Reshaping a nanobody against L-dopachrome isomerase

The target, L-dopachrome isomerase from Acrobeloides nanus: MPFVVLTTNIPDNKLPSDLNQSITQFLAGLFNKPAPDFSVIVDAGKRFTIGGTSEPAVMLVIKSIGNYNETANIKYAKEISEFVQKNVGVGNDRCVIHFFPFETSEVSRFGTTIQEYRKNKK

The starting nanobody, numbered sequentially rather than by an antibody scheme: QVQLQESGGGLVQAGGSLRLSCAASGRTEDIYSMGWFRQAPGTEREFVAAIYDIDDATYYADSVKGRFTISIDKAKNTVYLQMNSLKPEDTAVYYCAAQVFEGDRDIETYWGQGTQVTVSS

Predicted starting complex, target first:
């Protein structure tokens, strides 16, 4: 159930056309979650500054259940920043990542919360 | 705690078939999904297939769709991966994975030890 928003000031037509799929495949491996769990938005062409400048920049908001902690996030920051450099061409000094840990009561799928699904599967 | 034990790997010629099994034990009533990942030497681990507990929905990576089939025997808590029309590119260690509820608020992933699949040309 990871939800990913990549926001950038880079125009959509200058991003890889398969970026949503490549983000999904990369994060599925990194987070150890099946690819169908992922929802990905690439929000391109935005009025966006980091450090007060309009040079190319990326912000990622990644909401997920169960994989965030102090140690894991260090690894995620490094590997996600490297993925962004390679696939989007934005360096780590202009790539900001927000890790949002969610609980099963805070995520809905199939018309119910993940927590309520668990309680009812017996 | 959920424990996963894979079996069924081996050596096969291209065009052949194998069936992988993954038996789950422990808190199997807490399983949300089961599936398969694979990793070839020098590559990142990649998603292969998954089956979800809620409706037995199945999902496949594009590279295996139409050739591989995931299924489950719930009485045995065992998931299977039927691999047909195997290619040398399918050579990898195959890992069973399970997403498991941890208490009311969390989900964790558990892994098997892996089973080697080698497809010769």
């Amino acid at each position: 159930m990871p939800f990913v928003v990549l926001t950038t000031n880079i125009p959509d037509n200058k991003l890889p056309s398969d970026l949503n799929q490549s983000i999904t495949q990369f994060l599925a491996g990194l987070f150890n979650k099946p690819a169908p769990d992922f929802s990905v938005i690439v929000d391109a062409g935005k009025r966006f500054t980091i450090g007060g400048t309009s040079e190319p920049a990326v912000m990622l908001v990644i909401k997920s259940i169960g994989n965030y902690n102090e140690t894991a996030n260090i690894k995620y920051a490094k590997e996600i920043s490297e993925f962004v450099q390679k696939n989007v061409g934005v360096g780590n000094d202009r790539c900001v990542i927000h890790f949002f840990p969610f609980e099963t009561s805070e995520v809905s799928r199939f018309g119910t919360t993940i927590q309520e699904y668990r309680k009812n599967k017996k | 705690q959920v424990q996963l034990q894979e079996s069924g790997g081996g050596l096969v010629q291209a065009g052949g078939s194998l069936r992988l099994s993954c038996a789950a034990s422990g808190r199997t009533e807490d399983i949300y999904s089961m599936g398969w990942f694979r990793q070839a030497p020098g590559t990142e681990r990649e998603f292969v297939a998954a089956i979800y507990d809620i409706d037995d929905a199945t999902y496949y990576a594009d590279s295996v769709k139409g050739r591989f089939t995931i299924s489950i025997d719930k009485a045995k808590n065992t998931v299977y991966l039927q691999m047909n029309s195997l290619k040398p590119e399918d050579t990898a260690v195959y890992y069973c994975a399970a997403q498991v509820f941890e208490g009311d608020r969390d989900i964790e992933t558990y892994w098997g030890q892996g089973t080697q699949v080698t497809v010769s040309s």

All structures and binding outcomes here were computed, not measured.

1. The first mutant combined Y59V and R105W and was predicted to bind far more loosely than the starting nanobody. It could not be placed reliably on the target. Y59, in CDR2, had rested against target P36, while R105, in CDR3, had made a salt bridge to target E103 and a backbone hydrogen bond to target T104. Losing either the aromatic ring or the positive charge could have been responsible.

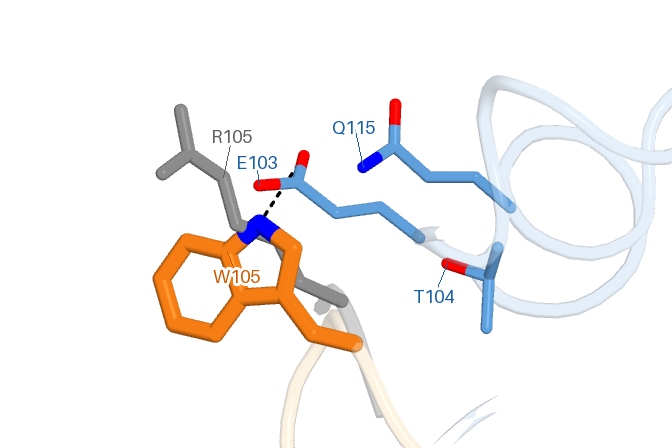
R105W beside target E103, T104 and Q115, with the old side chain gray, the new one orange and target residues blue. The close-ups each come from a single predicted structure, whose polar contacts are dashed; the text goes by what most predictions agree on, which may be fewer bonds.

2. With Q99E and D106N, both in CDR3, predicted binding grew stronger. Q99 had hydrogen-bonded to target D37. E99 stayed against target P34 and formed a salt bridge with K33, though it also put a negative charge near D37. N106 gave up the aspartate's hydrogen bond to the backbone of target G66. The new charge pair may have outweighed these costs, and this became the best design so far.

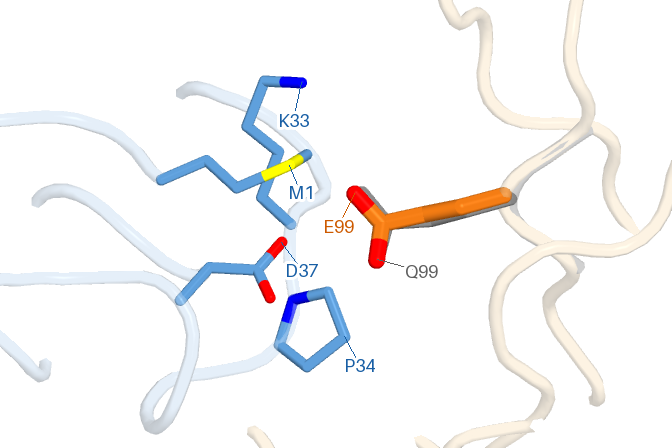
Q99E with target M1, K33, P34 and D37.

3. I31V in CDR1 and F101I in CDR3 were expected to strengthen the complex. V31 kept the backbone hydrogen bond to target K121. I101 lost the phenylalanine's contact with target T104 but still nestled against I114, Y117 and R118, where a compact hydrophobic side chain may fit more easily. Elsewhere, binder Y52 gained contact with target F110, and the salt bridge from E99 disappeared. Both replacements were carried forward.

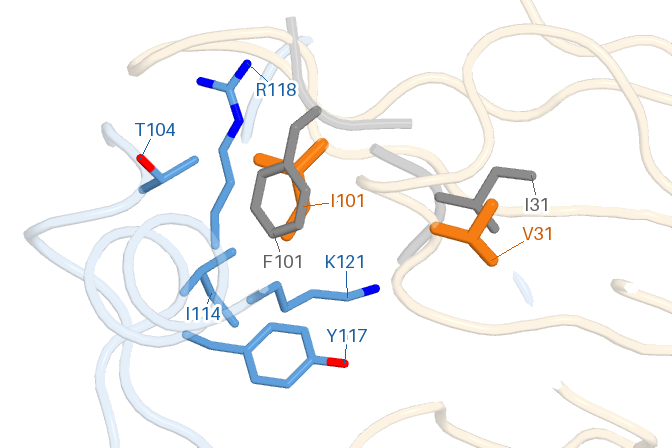
F101I and I31V among target T104, I114, Y117, R118 and K121.

4. The mutant carrying Y32W, D53L, A57I and G103N was classed as enhancing predicted affinity. In CDR1, W32 kept the tyrosine's contacts with target M1, I114 and Y117 and extended to F110. In CDR2, I57 settled against that same ring, which alanine had only grazed. L53 surrendered a hydrogen bond to target Y117 and a salt bridge to K121, while N103 in CDR3 stayed peripheral. Better hydrophobic cover of F110 plausibly paid for the lost polar bonds, although no replacement was tested alone. All four entered the best design so far.

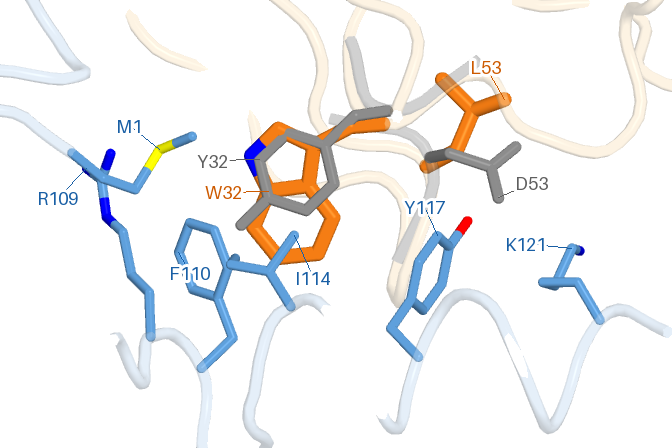
Y32W and D53L near target M1, R109, F110, I114, Y117 and K121.

5. I54V with N103R, compared with the best design so far, was predicted to reduce affinity sharply. The shorter V54 in CDR2 still met target F110 and Y117 but no longer reached T112. R103 merely brushed target R118, and its neighbor, binder D104, lost its hydrogen bonds to target T104. Thinner packing or a disturbed CDR3 could explain the drop, and the pair was discarded.

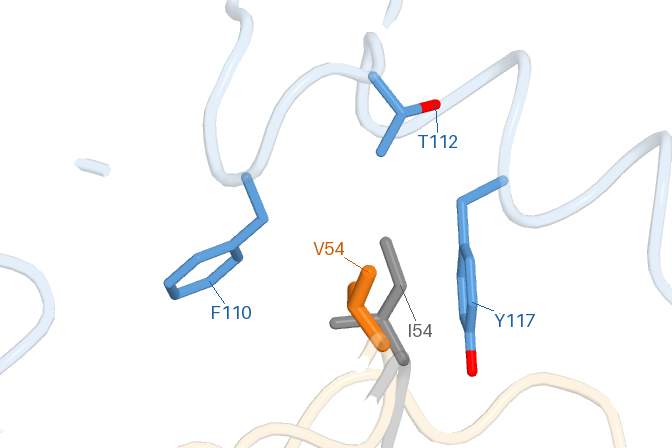
I54V against target F110, T112 and Y117.

6. In the mutant with R27F, I54P, E99D and R105L, the modelled hold on the target was far weaker, and no dependable binding arrangement emerged. R27 in CDR1 had sat near the like-charged target R118, so removing it looked harmless. However, proline at 54 could have distorted CDR2, aspartate shortened the side chain lying against target P34, and leucine removed the positive charge beside target E103. The cause could not be singled out.

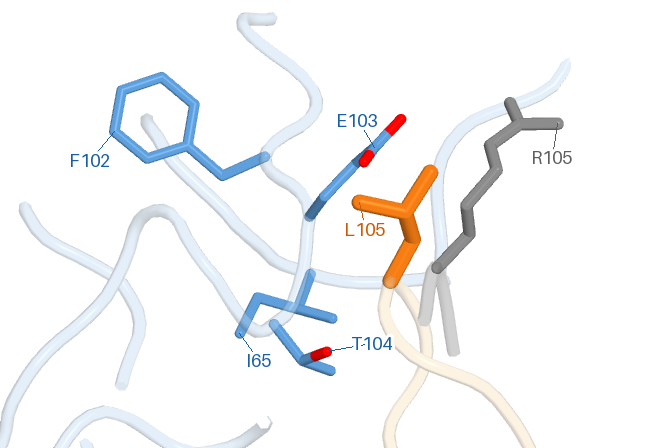
R105L laid onto the earlier design's pose, near target I65, F102, E103 and T104.

7. Next came D30F and I107V, and the resulting nanobody was predicted to bind about as tightly as the best design so far. F30 in CDR1 traded a salt bridge with target R118 for contact along R118, K121 and K122, whose long side chains offer greasy stems. V107 in CDR3 only skimmed target I65 and I114, which isoleucine had pressed against. Gains and losses may have cancelled, and neither replacement was kept.

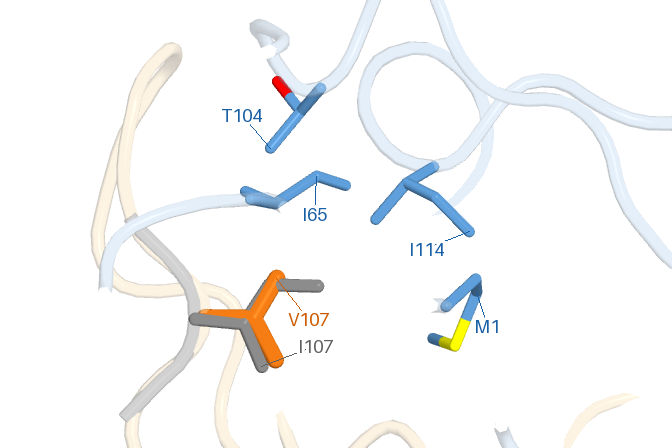
I107V with target M1, I65, T104 and I114.

8. For the mutant with W32Y, I57P, E99Q and N106D, predicted binding strength fell. Y32 could not reach target F110, although P57 still touched it. Q99 regained its hydrogen bond to target D37, D106 made only faint contact, and binder Y52 lost a hydrogen bond to target R109. Relieving the charge clash at D37 was not enough to offset the rest, perhaps chiefly the smaller ring at 32.

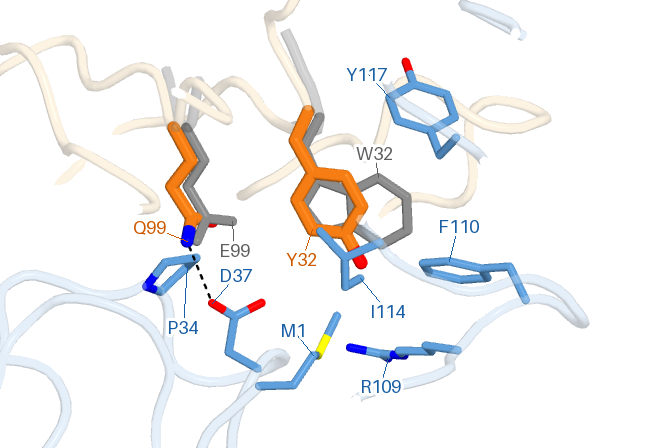
W32Y and E99Q among target M1, P34, D37, R109, F110, I114 and Y117.

9. Together, D30Y, I101Y, E102Q and D104K were expected to weaken the complex. Y30 lay against target R118 without a salt bridge. Y101 met target T104, Q115 and R118 but left the hydrophobic I114 and Y117, and the backbone bonds from binder positions 101 and 102 to R118 vanished. K104 kept the backbone bonds to target T104 but lost the hydrogen bond to Q115. Stripping acids from around an arginine and displacing a hydrophobic anchor were both likely costs.

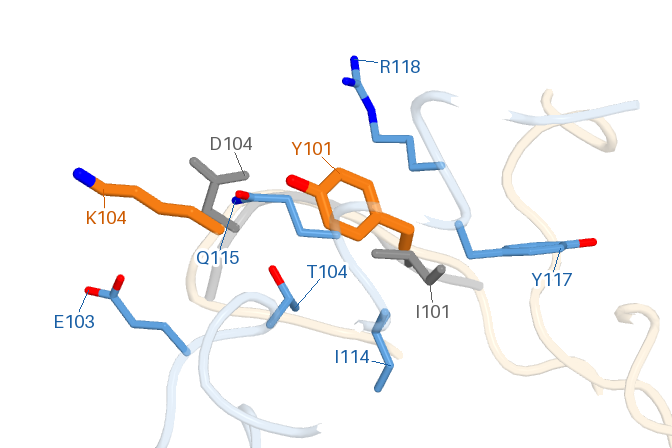
I101Y and D104K near target E103, T104, I114, Q115, Y117 and R118.

10. The pairing of E102Q and D104L came out as affinity-reducing in the prediction. The backbone hydrogen bonds to target R118 and T104 survived, but L104 only leaned against target Q115, where aspartate had formed a hydrogen bond. That lost bond, or the removal of negative charge near R118, probably mattered.

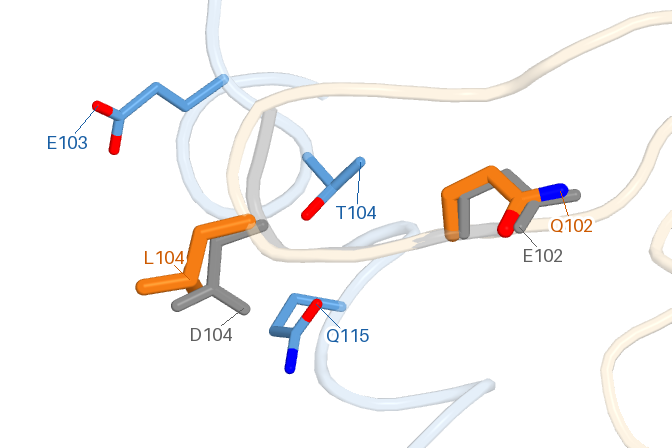
D104L and E102Q with target E103, T104 and Q115.

11. D30Q plus I101W was predicted to cut affinity drastically relative to the best design so far, leaving no trustworthy model of the complex. Glutamine could not reproduce the salt bridge to target R118, but the seventh mutant had lost that bridge with little net effect. Suspicion therefore fell more on tryptophan, which may be too bulky for the space beside target I114, Y117 and R118.

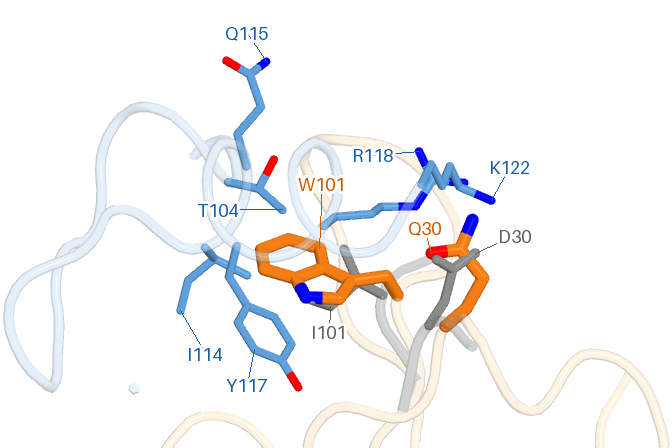
I101W and D30Q laid onto the earlier design's pose, near target T104, I114, Q115, Y117, R118 and K122.

12. With W32Y, D55N, I101F and N106D, the nanobody's predicted grip was weaker. Y32 lost target M1 and F110, and N55 in CDR2 only grazed F110. F101 regained target T104 but lost the backbone bond to R118, while D106 remained marginal. Binder D104 gained a salt bridge to R118 without rescuing the mutant. As in the eighth mutant, tryptophan's coverage seemed hard to spare, although N106D was also common to both.

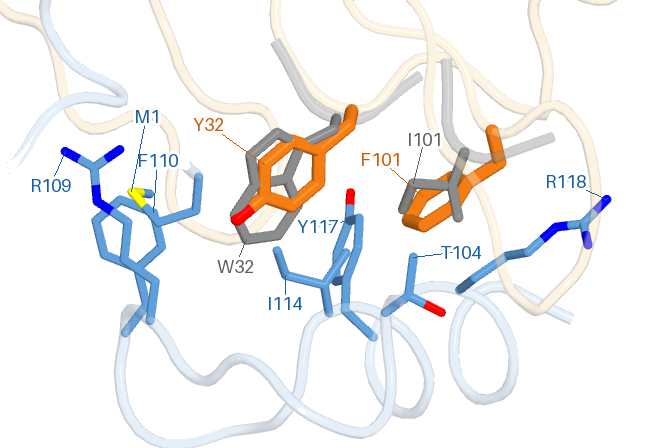
W32Y and I101F among target M1, T104, R109, F110, I114, Y117 and R118.

13. The combination of D30W and W32V gave a far looser predicted binder than the best design so far. W30 touched target R118 but could not pair with its charge. V32 held only target Y117, through side-chain contact and a backbone hydrogen bond, and abandoned M1, F110 and I114. Since a ring at 30 had been tolerated before, the gap left at 32 was the likelier cause.

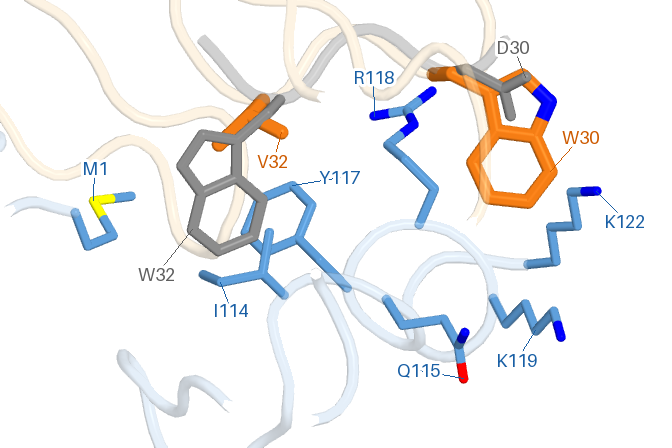
W32V and D30W near target M1, I114, Q115, Y117, R118, K119 and K122.

14. With L53K, E102P, N103T and D104S, computed binding strength shrank greatly. K53 and T103 stayed at the fringe, and P102 and S104 preserved the backbone bonds to target R118 and T104. The hydrogen bond to target Q115 was lost, however, and binder D30 switched its salt bridge from R118 to K121. These modest shifts did not fully explain so large a drop. Making the binder more positive near a basic target helix may have contributed.

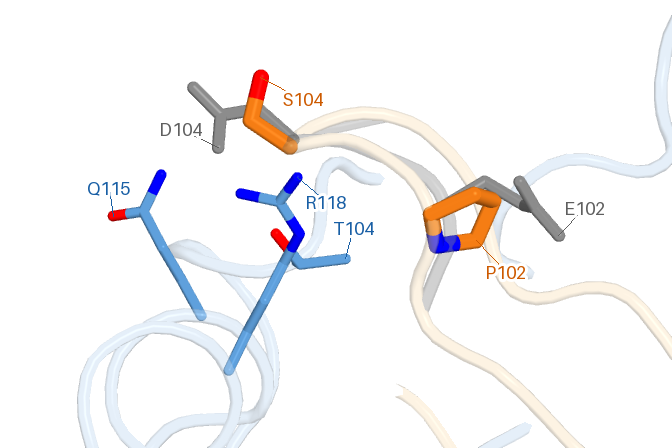
D104S and E102P with target T104, Q115 and R118.

15. L53W and I54K, side by side in CDR2, were expected to weaken the complex severely, and its geometry could not be modelled with any certainty. L53 had made only glancing contact with target Y117, whereas I54 had sat against F110, T112 and Y117. A charged lysine would suit that largely hydrophobic surface poorly, and tryptophan may have added crowding.

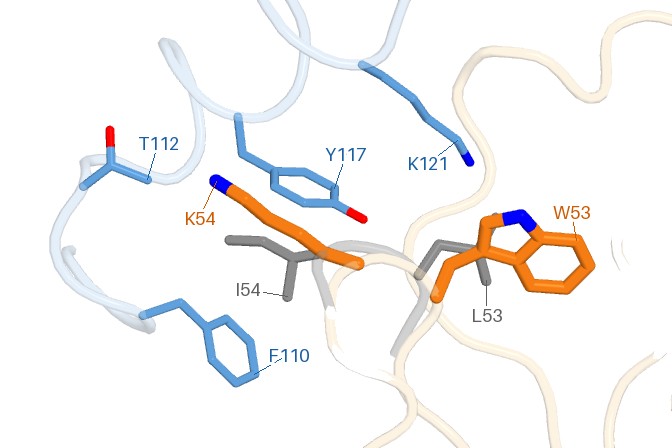
I54K and L53W near target F110, T112, Y117 and K121.

16. The mutant with D30S and W32M was predicted to be affinity-reducing. S30 lost the salt bridge and hardly reached target R118. M32 retained target M1 and Y117 but missed F110 and I114, and binder Y52 again lost its hydrogen bond to target R109. A flexible hydrophobic chain apparently could not stand in for the broad tryptophan ring.

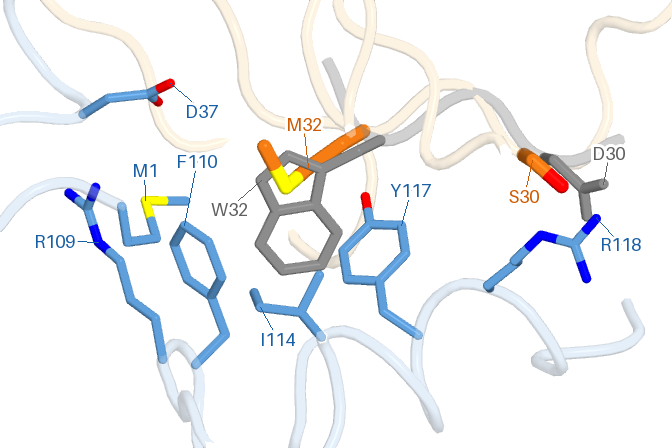
W32M and D30S among target M1, D37, R109, F110, I114, Y117 and R118.

The best design overall was the fourth mutant, carrying I31V, Y32W, D53L, A57I, Q99E, F101I, G103N and D106N. It was predicted to bind far better than the starting nanobody, with moderate confidence in the modelled interface.

Its sequence: QVQLQESGGGLVQAGGSLRLSCAASGRTEDVWSMGWFRQAPGTEREFVAAIYLIDDITYYADSVKGRFTISIDKAKNTVYLQMNSLKPEDTAVYYCAAEVIENDRNIETYWGQGTQVTVSS

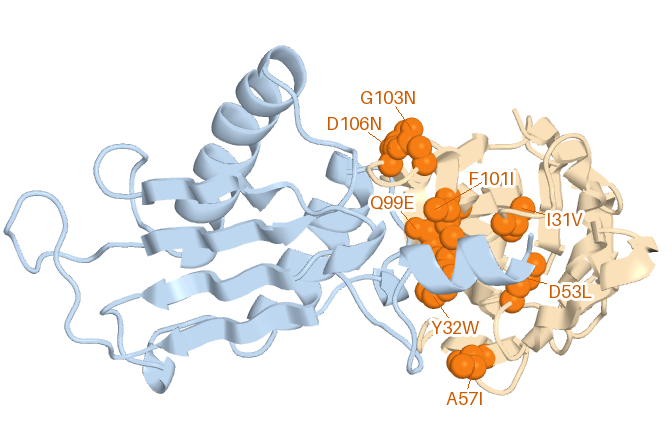
The whole final complex, with the target pale blue, the binder pale orange and side chains that differ from the start shown as orange spheres.

What does this target want from a binder? Replacements always came in groups, so the lessons for single positions are inferences. Above all, the predictions favor well-fitted hydrophobic cover of target M1, F110, I114 and Y117. That means tryptophan at binder position 32, isoleucine at 54 and 57, and isoleucine rather than an aromatic ring at 101. Binder I107 extends this cover to target I65, while F37, F47, Y52 and Y59 supply rings against target P34 to P36.

Around that core, the predictions favor acids at binder positions 102 and 104, near target R118 and Q115, and arginine at 105 beside target E103. Aspartate at 30 pairs with R118, though phenylalanine there was tolerated alongside I107V. They disfavor shrinking 32, placing a shorter, charged or proline residue at 54, enlarging 101, and trading away the CDR3 acids.